Designing a minibinder against a DUF6881 domain-containing protein

The target is a DUF6881 domain-containing protein from Tenacibaculum maritimum.

Target sequence: MNYYKAKWLTATKEDPFRMIFEIGSDRFETRKIEFFERGLYGYAYNELEFNGTGLGTVPVPPIKEINESPEFEVEEITKSEFEFLWTLLIKNNTPNATEEDNS

Starting binder sequence: SKTELEEIRELGELVLSILKSNAPDDVEVPEVEISEEVPPEEIVSKKRALIDKVKEANPEFNEDEAIALLSLIIVHVFFQ

Predicted complex (target, then binder):
Amino acid sequence: MNYYKAKWLTATKEDPFRMIFEIGSDRFETRKIEFFERGLYGYAYNELEFNGTGLGTVPVPPIKEINESPEFEVEEITKSEFEFLWTLLIKNNTPNATEEDNS
Amino acid sequence: SKTELEEIRELGELVLSILKSNAPDDVEVPEVEISEEVPPEEIVSKKRALIDKVKEANPEFNEDEAIALLSLIIVHVFFQ
């Protein structure tokens, strides 16, 4: 598994301006958190989508290619950094980004 | 207003210390000296403590607003 953090530099107020994601060896996203303005966040794993966030349906391009765009800045993070944020925000108790907001 | 920024800095330092306890040695940490590893159950307890601290500093905040502020602190600290 590989882990990344991304800035969406040209995000509008409805777009996630920061993201973290996990990809498998096939480069498909397996877990993702999207951060929105005003402290809102969404997340996705497996077939589950919360607060409007969903896993991508195409392989993530090489990070070098993504970083050639002026729209995004992506860099690798550790598994431990990802797991910390996932546990803090999603696992066991996540009232802000609960299933009740999936509509 | 001015103290809100100080509270955000304090919460950011706490989040960084928890991250350092669970991260490889190559993660830079501010002057806070917390070096022990934090198990998942302890991370959940720290989440509650962070939320409670946000609500203490912002007594008009409900639970969701406190969590929203926590996520903003995380973004500020983690994505510098």

All structures and binding changes described here are computational predictions, not experimental observations.

1. The binder carrying p.Ala68Gly + p.Phe78Arg is predicted to underperform the reference, meaning the best design so far, here the starting one. In the reference's helix 3, Ala68 rests against target Gly39, and Phe78 against target Lys5, Ile77, Glu81 and Leu85. The mutant has no reliable modelled pose. Glycine may loosen the helix, and arginine puts charge in a partly nonpolar site, but their effects cannot be separated.

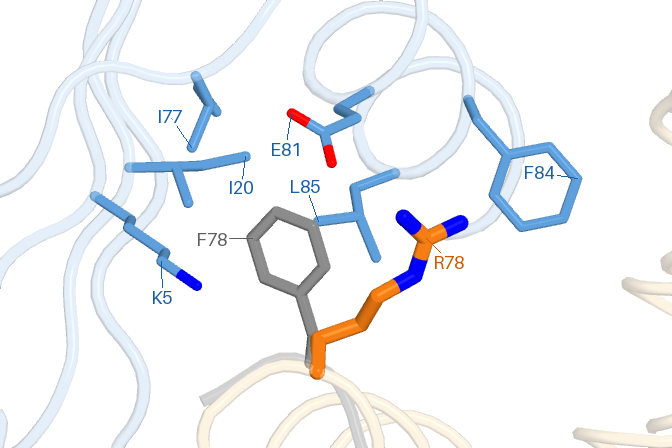
The p.Phe78Arg substitution near target Lys5, Ile77, Glu81 and Leu85, with the old side chain gray, the new one orange and target residues blue. In every panel, a dashed line is a polar contact in that particular model; the text counts only contacts that most of the models share.

2. The predicted affinity conferred by p.Lys47Arg + p.Ser71Pro roughly equals that of the reference, which stays. Arg47 in helix 2 keeps the hydrogen bond to the backbone of target Leu88. In helix 3, Pro71 cannot make serine's bond to the backbone of target Gly39, but reaches target Phe35 and Leu89 as the binder shifts. New packing may offset the lost bond.

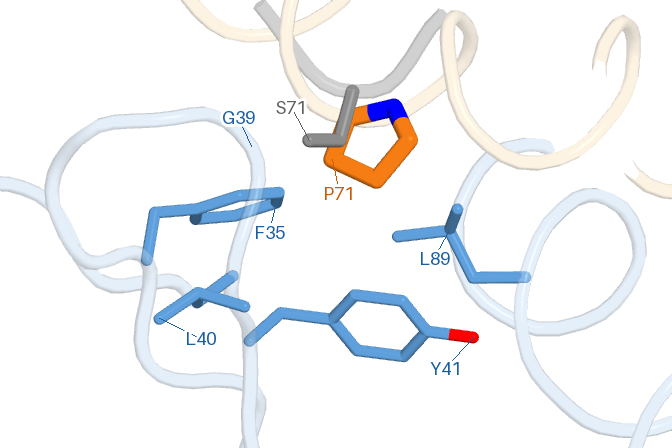
The p.Ser71Pro substitution near target Phe35, Gly39, Tyr41 and Leu89.

3. The modelled interaction made by the p.Ala23Phe + p.Ile74Arg mutant loses strength against the reference. Ala23 in helix 1 has no lasting target contact, whereas Ile74 in helix 3 lies against target Leu85, Leu88 and Leu89. The mutant's placement is uncertain, but burying a charge among leucines is the likelier cost.

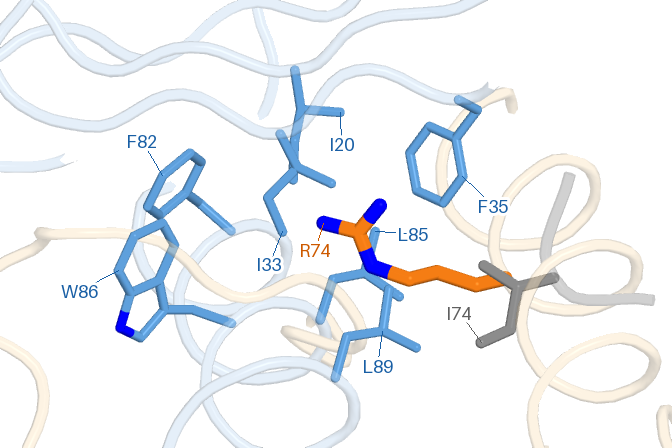
The p.Ile74Arg substitution, overlaid on the earlier pose, near target Phe35, Leu85 and Leu89.

4. Once p.Lys47Phe + p.Val75Arg + p.Phe78Leu + p.Phe79Asn is introduced, the design is predicted to become a weaker binder. In the reference, binder Val75 meets target Phe17 and Phe35, while binder Phe79 spreads across target strand residues including Lys5, Met19 and Ile20. No dependable pose emerges. Polar replacements probably suit this surface poorly, and binder Phe47 cannot supply lysine's side-chain hydrogen bond.

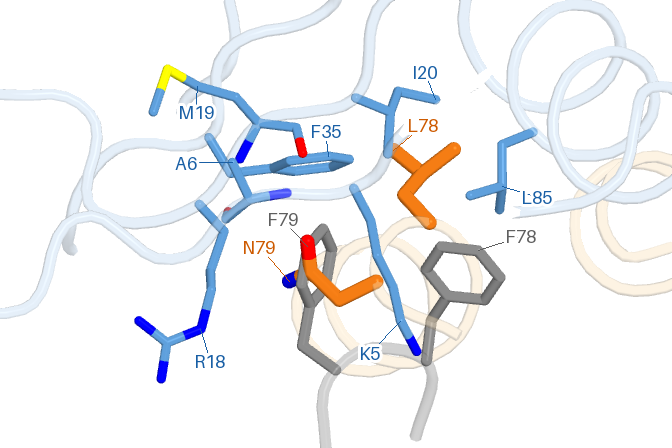
The p.Phe78Leu + p.Phe79Asn substitutions, overlaid on the earlier pose, near target Lys5, Ile20 and Phe35.

5. If the binder takes on p.Glu63Met + p.Phe79Tyr, its engagement with the target is expected to be impaired. Glu63 in helix 3 makes no consistent contact, so suspicion falls on binder position 79. Tyrosine adds only a hydroxyl, which may lack room or a partner near target Ile20 and Phe35, though the mutant cannot be placed well enough to tell.

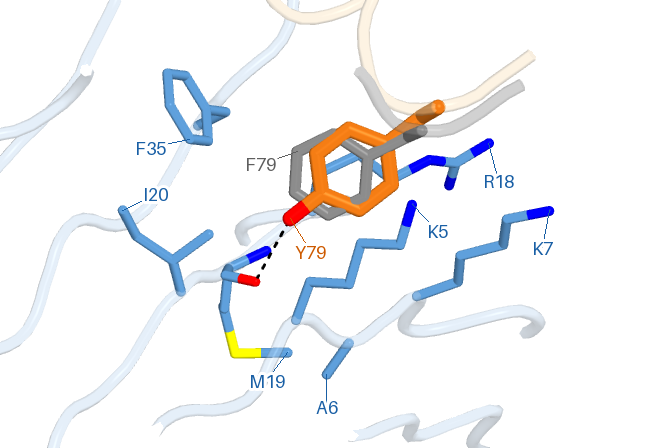
The p.Phe79Tyr substitution near target Lys5, Met19, Ile20 and Phe35.

6. Carrying p.Ala23Gly + p.Ile43Leu + p.Ile74Thr + p.Phe78Ala, the binder underperforms the reference in predicted binding. Ile43 in helix 2 normally touches target Phe84, Thr87 and Leu88, while binder Ile74 and Phe78 share target Leu85. The new contacts are unresolved, but threonine and alanine offer less nonpolar surface, plausibly leaving the target helix poorly covered.

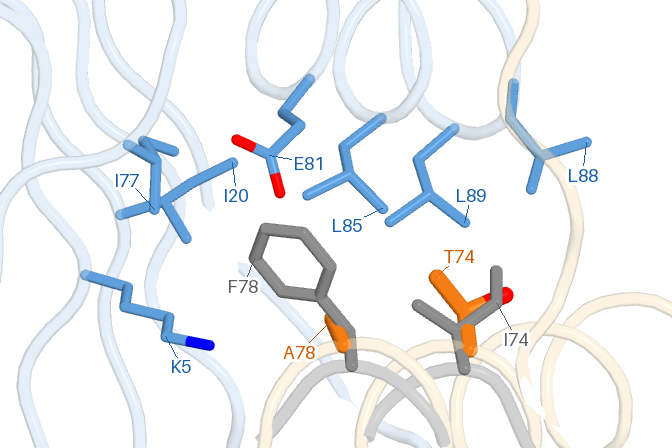
The p.Ile74Thr + p.Phe78Ala substitutions near target Ile77, Leu85, Leu88 and Leu89.

7. The computed affinity conferred by p.Ile43Arg + p.Val75Asp + p.His76Ala + p.Phe78Leu trails that of the reference. Binder His76 has no stable contact to lose. Aspartate, however, brings charge to where valine meets target Phe17 and Phe35, and leucine removes the ring beside target Leu85. With no trustworthy pose and so many changes, no single substitution can be blamed.

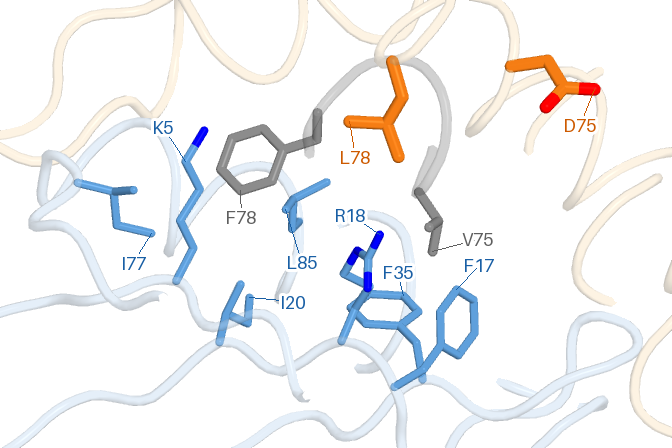
The p.Val75Asp + p.Phe78Leu substitutions, overlaid on the earlier pose, near target Phe17, Phe35 and Leu85.

8. The interaction made by the p.Pro24Ser + p.Ile74Leu mutant keeps about the predicted strength of the reference, which is retained. Pro24 in helix 1 only grazes target Thr78 and Ser80, and serine makes no lasting contact. Binder Leu74 meets target Leu85, Leu88 and Leu89 as isoleucine does, suggesting that this patch accepts another aliphatic shape.

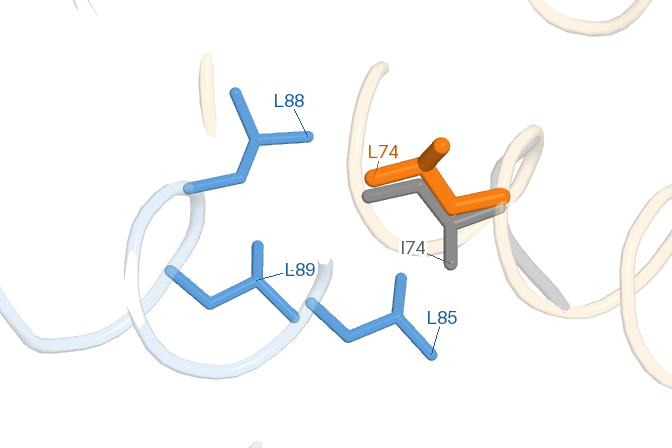
The p.Ile74Leu substitution near target Leu85, Leu88 and Leu89.

9. Once p.Ile43Leu + p.Phe78Asn is introduced, predicted binding becomes weaker. Leucine is a conservative change in helix 2, whereas small, polar asparagine seems a poor replacement for a ring lying against target Ile77 and Leu85. The pose is uncertain, and neither substitution is tested alone.

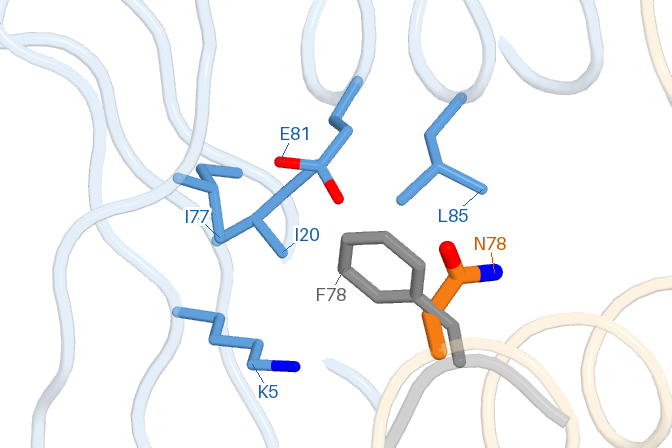
The p.Phe78Asn substitution near target Lys5, Ile77, Glu81 and Leu85.

10. If the binder takes on p.Ile67Glu + p.Leu72Ile, its engagement is expected to be roughly preserved, so the reference stands. In helix 3, Ile67 only brushes target Tyr41, whereas glutamate hydrogen-bonds to it. Binder Ile72 keeps leucine's contacts with target Arg38 and Gly39, and the pose shifts. The new bond may merely repay the cost of taking water from a carboxylate.

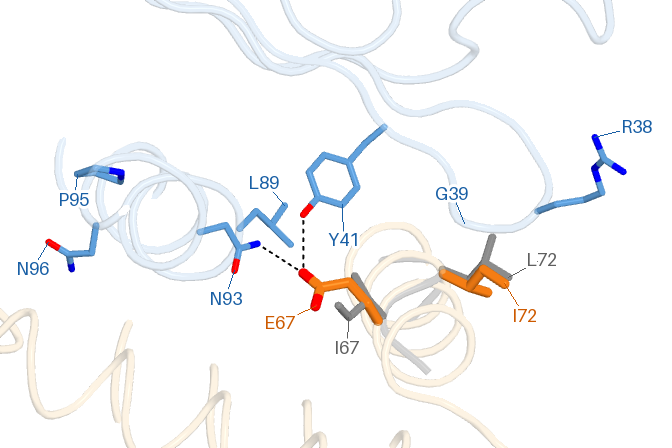
The p.Ile67Glu + p.Leu72Ile substitutions near target Arg38, Gly39 and Tyr41.

11. The binder carrying p.Asn22Gly + p.Ile43Arg is predicted to outperform the reference by far, and replaces it. In helix 1, Asn22 skims target Phe84, whereas Gly22 makes a backbone hydrogen bond to target Ser80. Binder Arg43 keeps only target Thr87 of isoleucine's partners. The binder resettles: its Leu19 gains target Leu85, its Leu50 gains target Phe84, and its Lys47 bonds to the backbone of target Thr87, while its Val44 and Ala68 lose contacts. A better fit along the target helix may explain the gain, which belongs to the pair.

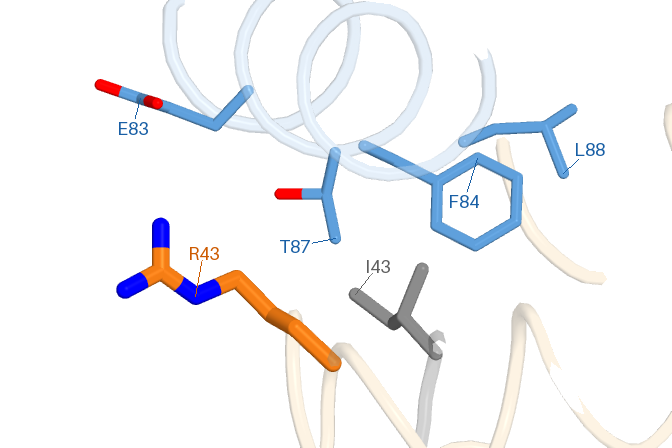
The p.Ile43Arg substitution near target Glu83, Phe84, Thr87 and Leu88.

12. The predicted affinity conferred by p.Leu50Lys + p.Leu70Met falls far below that of the reference. Leu50 in helix 2 covers target Phe84 and Leu88, and Leu70 in helix 3 also meets that leucine. The mutant cannot be placed reliably. Lysine's charge probably suits this hydrophobic patch poorly, although methionine's flexibility could also cost something.

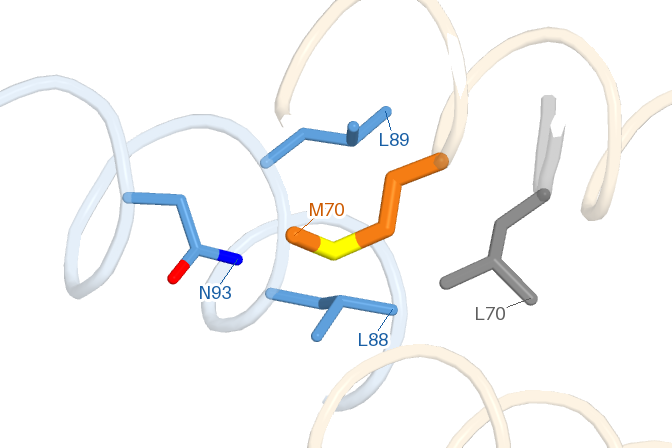
The p.Leu70Met substitution near target Leu88, Leu89 and Asn93.

13. The modelled interaction made by the p.Leu19Val + p.Leu50Ile + p.Val75Leu + p.Phe79Val mutant loses much strength against the reference. Binder Leu19 and Leu50 normally meet target Phe84, and binder Val75 and Phe79 meet target Phe35. Every replacement is hydrophobic, yet no convincing pose results, suggesting that size and branching matter too.

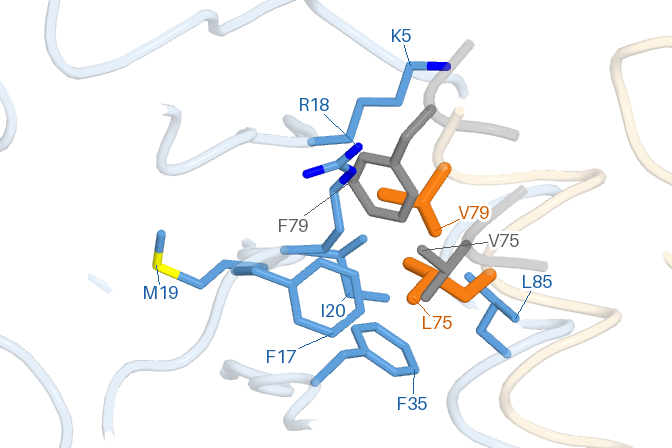
The p.Val75Leu + p.Phe79Val substitutions near target Phe17, Ile20 and Phe35.

14. Once p.Pro40Glu + p.Glu56Lys is introduced, the design is predicted to bind more tightly, and it becomes the reference. Both positions lie in helix 2, and neither holds a steady target contact before or after. The contacts do not explain the gain; altered helix stability or charge distribution is a possibility.

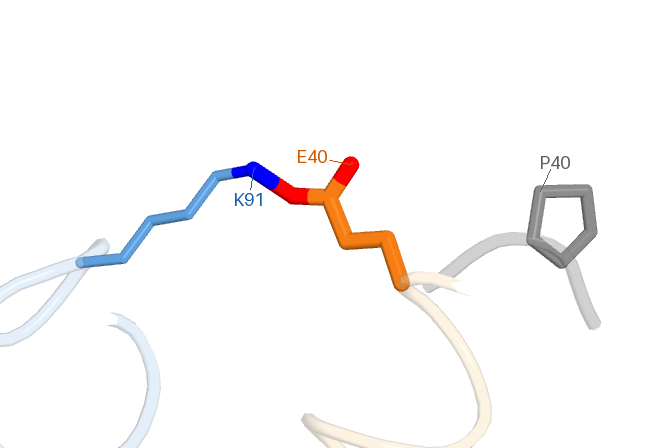
The p.Pro40Glu substitution and target Lys91, with the old binder overlaid on the new pose.

15. If the binder takes on p.Glu33Pro + p.Asn58Phe, its engagement is expected to be enhanced, and both substitutions are carried forward. These loop positions make no persistent target contact in either design, so direct contacts offer no explanation. Proline might help by restricting the motion of its loop.

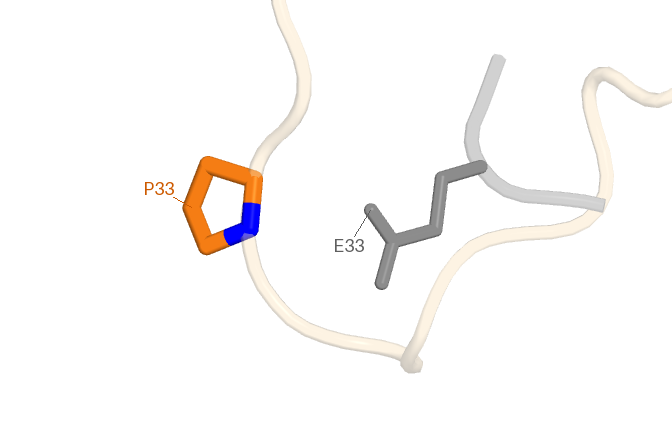
The p.Glu33Pro substitution, with the old binder overlaid on the new pose and no target residue close enough to draw.

16. Carrying p.Arg43Phe + p.Ile67Val, the binder greatly underperforms the reference in predicted binding. In the reference, binder Arg43 now lies along target Glu83, Phe84 and Thr87 and hydrogen-bonds to the threonine. Phenylalanine loses that bond and the glutamate contact. Binder Glu37 also loses its salt bridge to target Lys79, along with its unfavorable closeness to target Glu83. Since binder Val67 still meets target Tyr41 and Leu89, removing arginine seems the likelier cause.

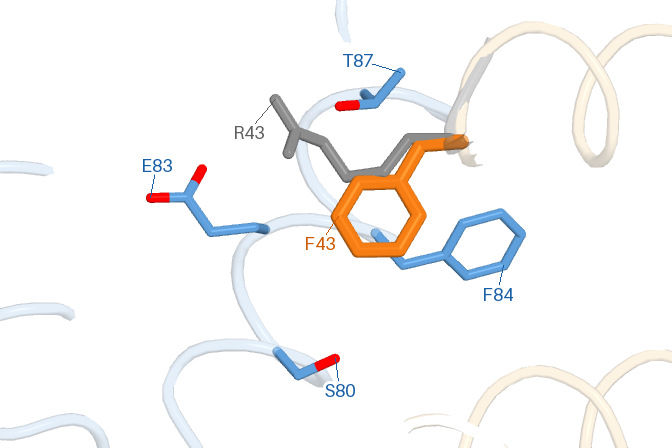
The p.Arg43Phe substitution near target Ser80, Glu83, Phe84 and Thr87.

17. The computed affinity conferred by p.Glu4Pro + p.Leu5Glu + p.Val38Ser + p.Ile74Val exceeds that of the reference, and this mutant takes its place. Binder positions 4 and 5 in helix 1 have no regular target contact, and loop position 38 gives up a faint touch on target Ser80. Binder Val74 keeps target Phe35 and Leu85 but releases Leu89. These losses do not explain the gain. The salt bridge from binder Glu37 disappears here too, so it appears dispensable.

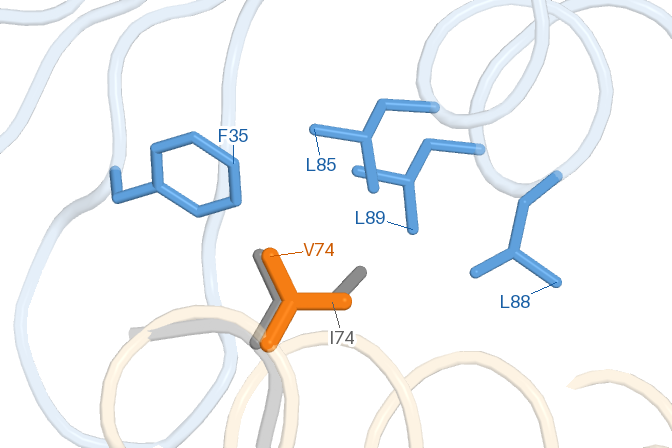
The p.Ile74Val substitution near target Phe35, Leu85, Leu88 and Leu89.

18. The interaction made by the p.Ile67Leu + p.Val74Met mutant is predicted to lose strength against the reference. Binder Leu67 leaves target Tyr41 and Leu89 for Lys91, and binder Met74 trades target Phe35 for Phe84 and Leu88. Some contacts form elsewhere, but binder Leu19 loses target Glu81 and Leu85. The longer methionine, the differently branched leucine or both may disturb the surrounding fit.

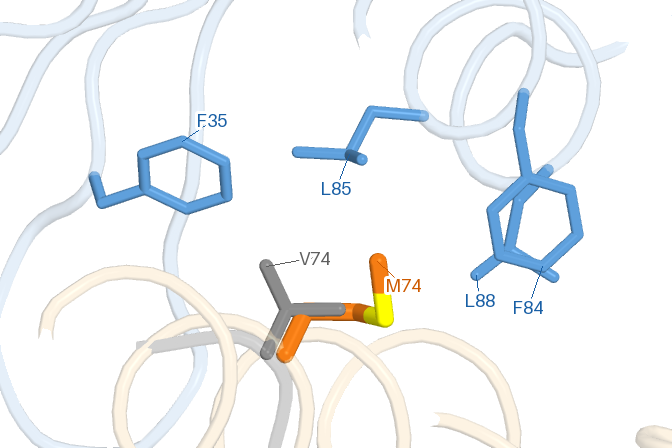
The p.Val74Met substitution near target Phe35, Phe84, Leu85 and Leu88.

19. Once p.Leu72Phe + p.Phe79His is introduced, the design is predicted to become a far weaker binder. Binder Leu72 normally rests on the target loop at Arg38 and Gly39, where phenylalanine may be too bulky. Histidine offers a smaller, more polar ring for the site beside target Ile20 and Phe35. Without a reliable pose, both explanations are tentative.

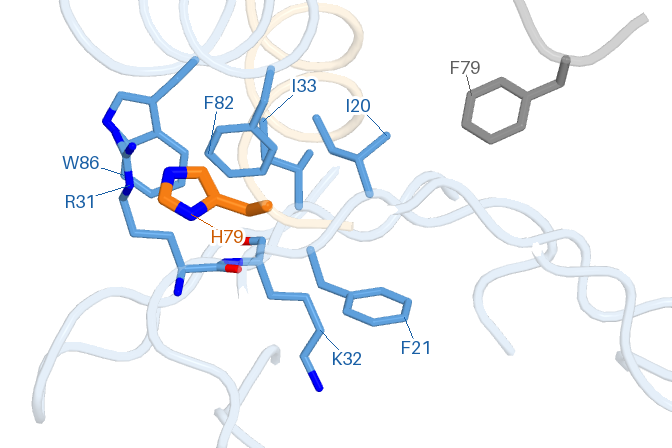
The p.Phe79His substitution, overlaid on the earlier pose, with target Ile20, Ile33, Phe82 and Trp86.

The best design overall is mutant 17, which also inherits the substitutions of mutants 11, 14 and 15. It is predicted to bind far better than the starting design, and its interface is modelled with confidence.

Final binder sequence: SKTPEEEIRELGELVLSILKSGAPDDVEVPEVPISEESPEEERVSKKRALIDKVKKAFPEFNEDEAIALLSLIVVHVFFQ

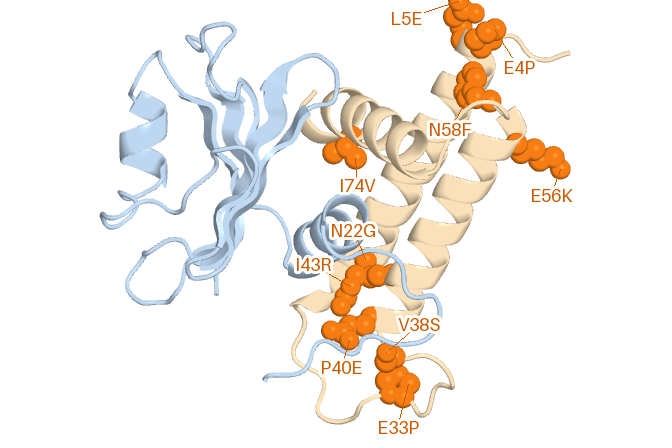
The final complex, with the target pale blue, the binder pale orange and side chains that differ from the start as orange spheres.

For this target, the predictions favor a closely fitted hydrophobic face on binder helix 3. Phe79 covers the target strands, Phe78 lies between those strands and the target helix, and their backbones hydrogen-bond to target Lys7 and Lys5, respectively. Every mutant replacing either ring fares worse, although each carries other changes. Nearby, the favored binder residues are valine at 75, isoleucine at 67, leucine or isoleucine at 72, and a branched aliphatic residue at 74, valine in the best design.

Along the target helix, the predictions favor leucines at binder positions 19, 50 and 70 to cover target Phe84, Leu85 and Leu88. Long, basic side chains add hydrogen bonds: lysine or arginine at binder position 47, and arginine at 43, whose gain comes together with glycine at 22. Positions outside the interface also appear to matter. The changes to avoid are charged or polar side chains at binder positions 50, 74, 75, 78 and 79, and loss of either phenylalanine ring at the end of helix 3.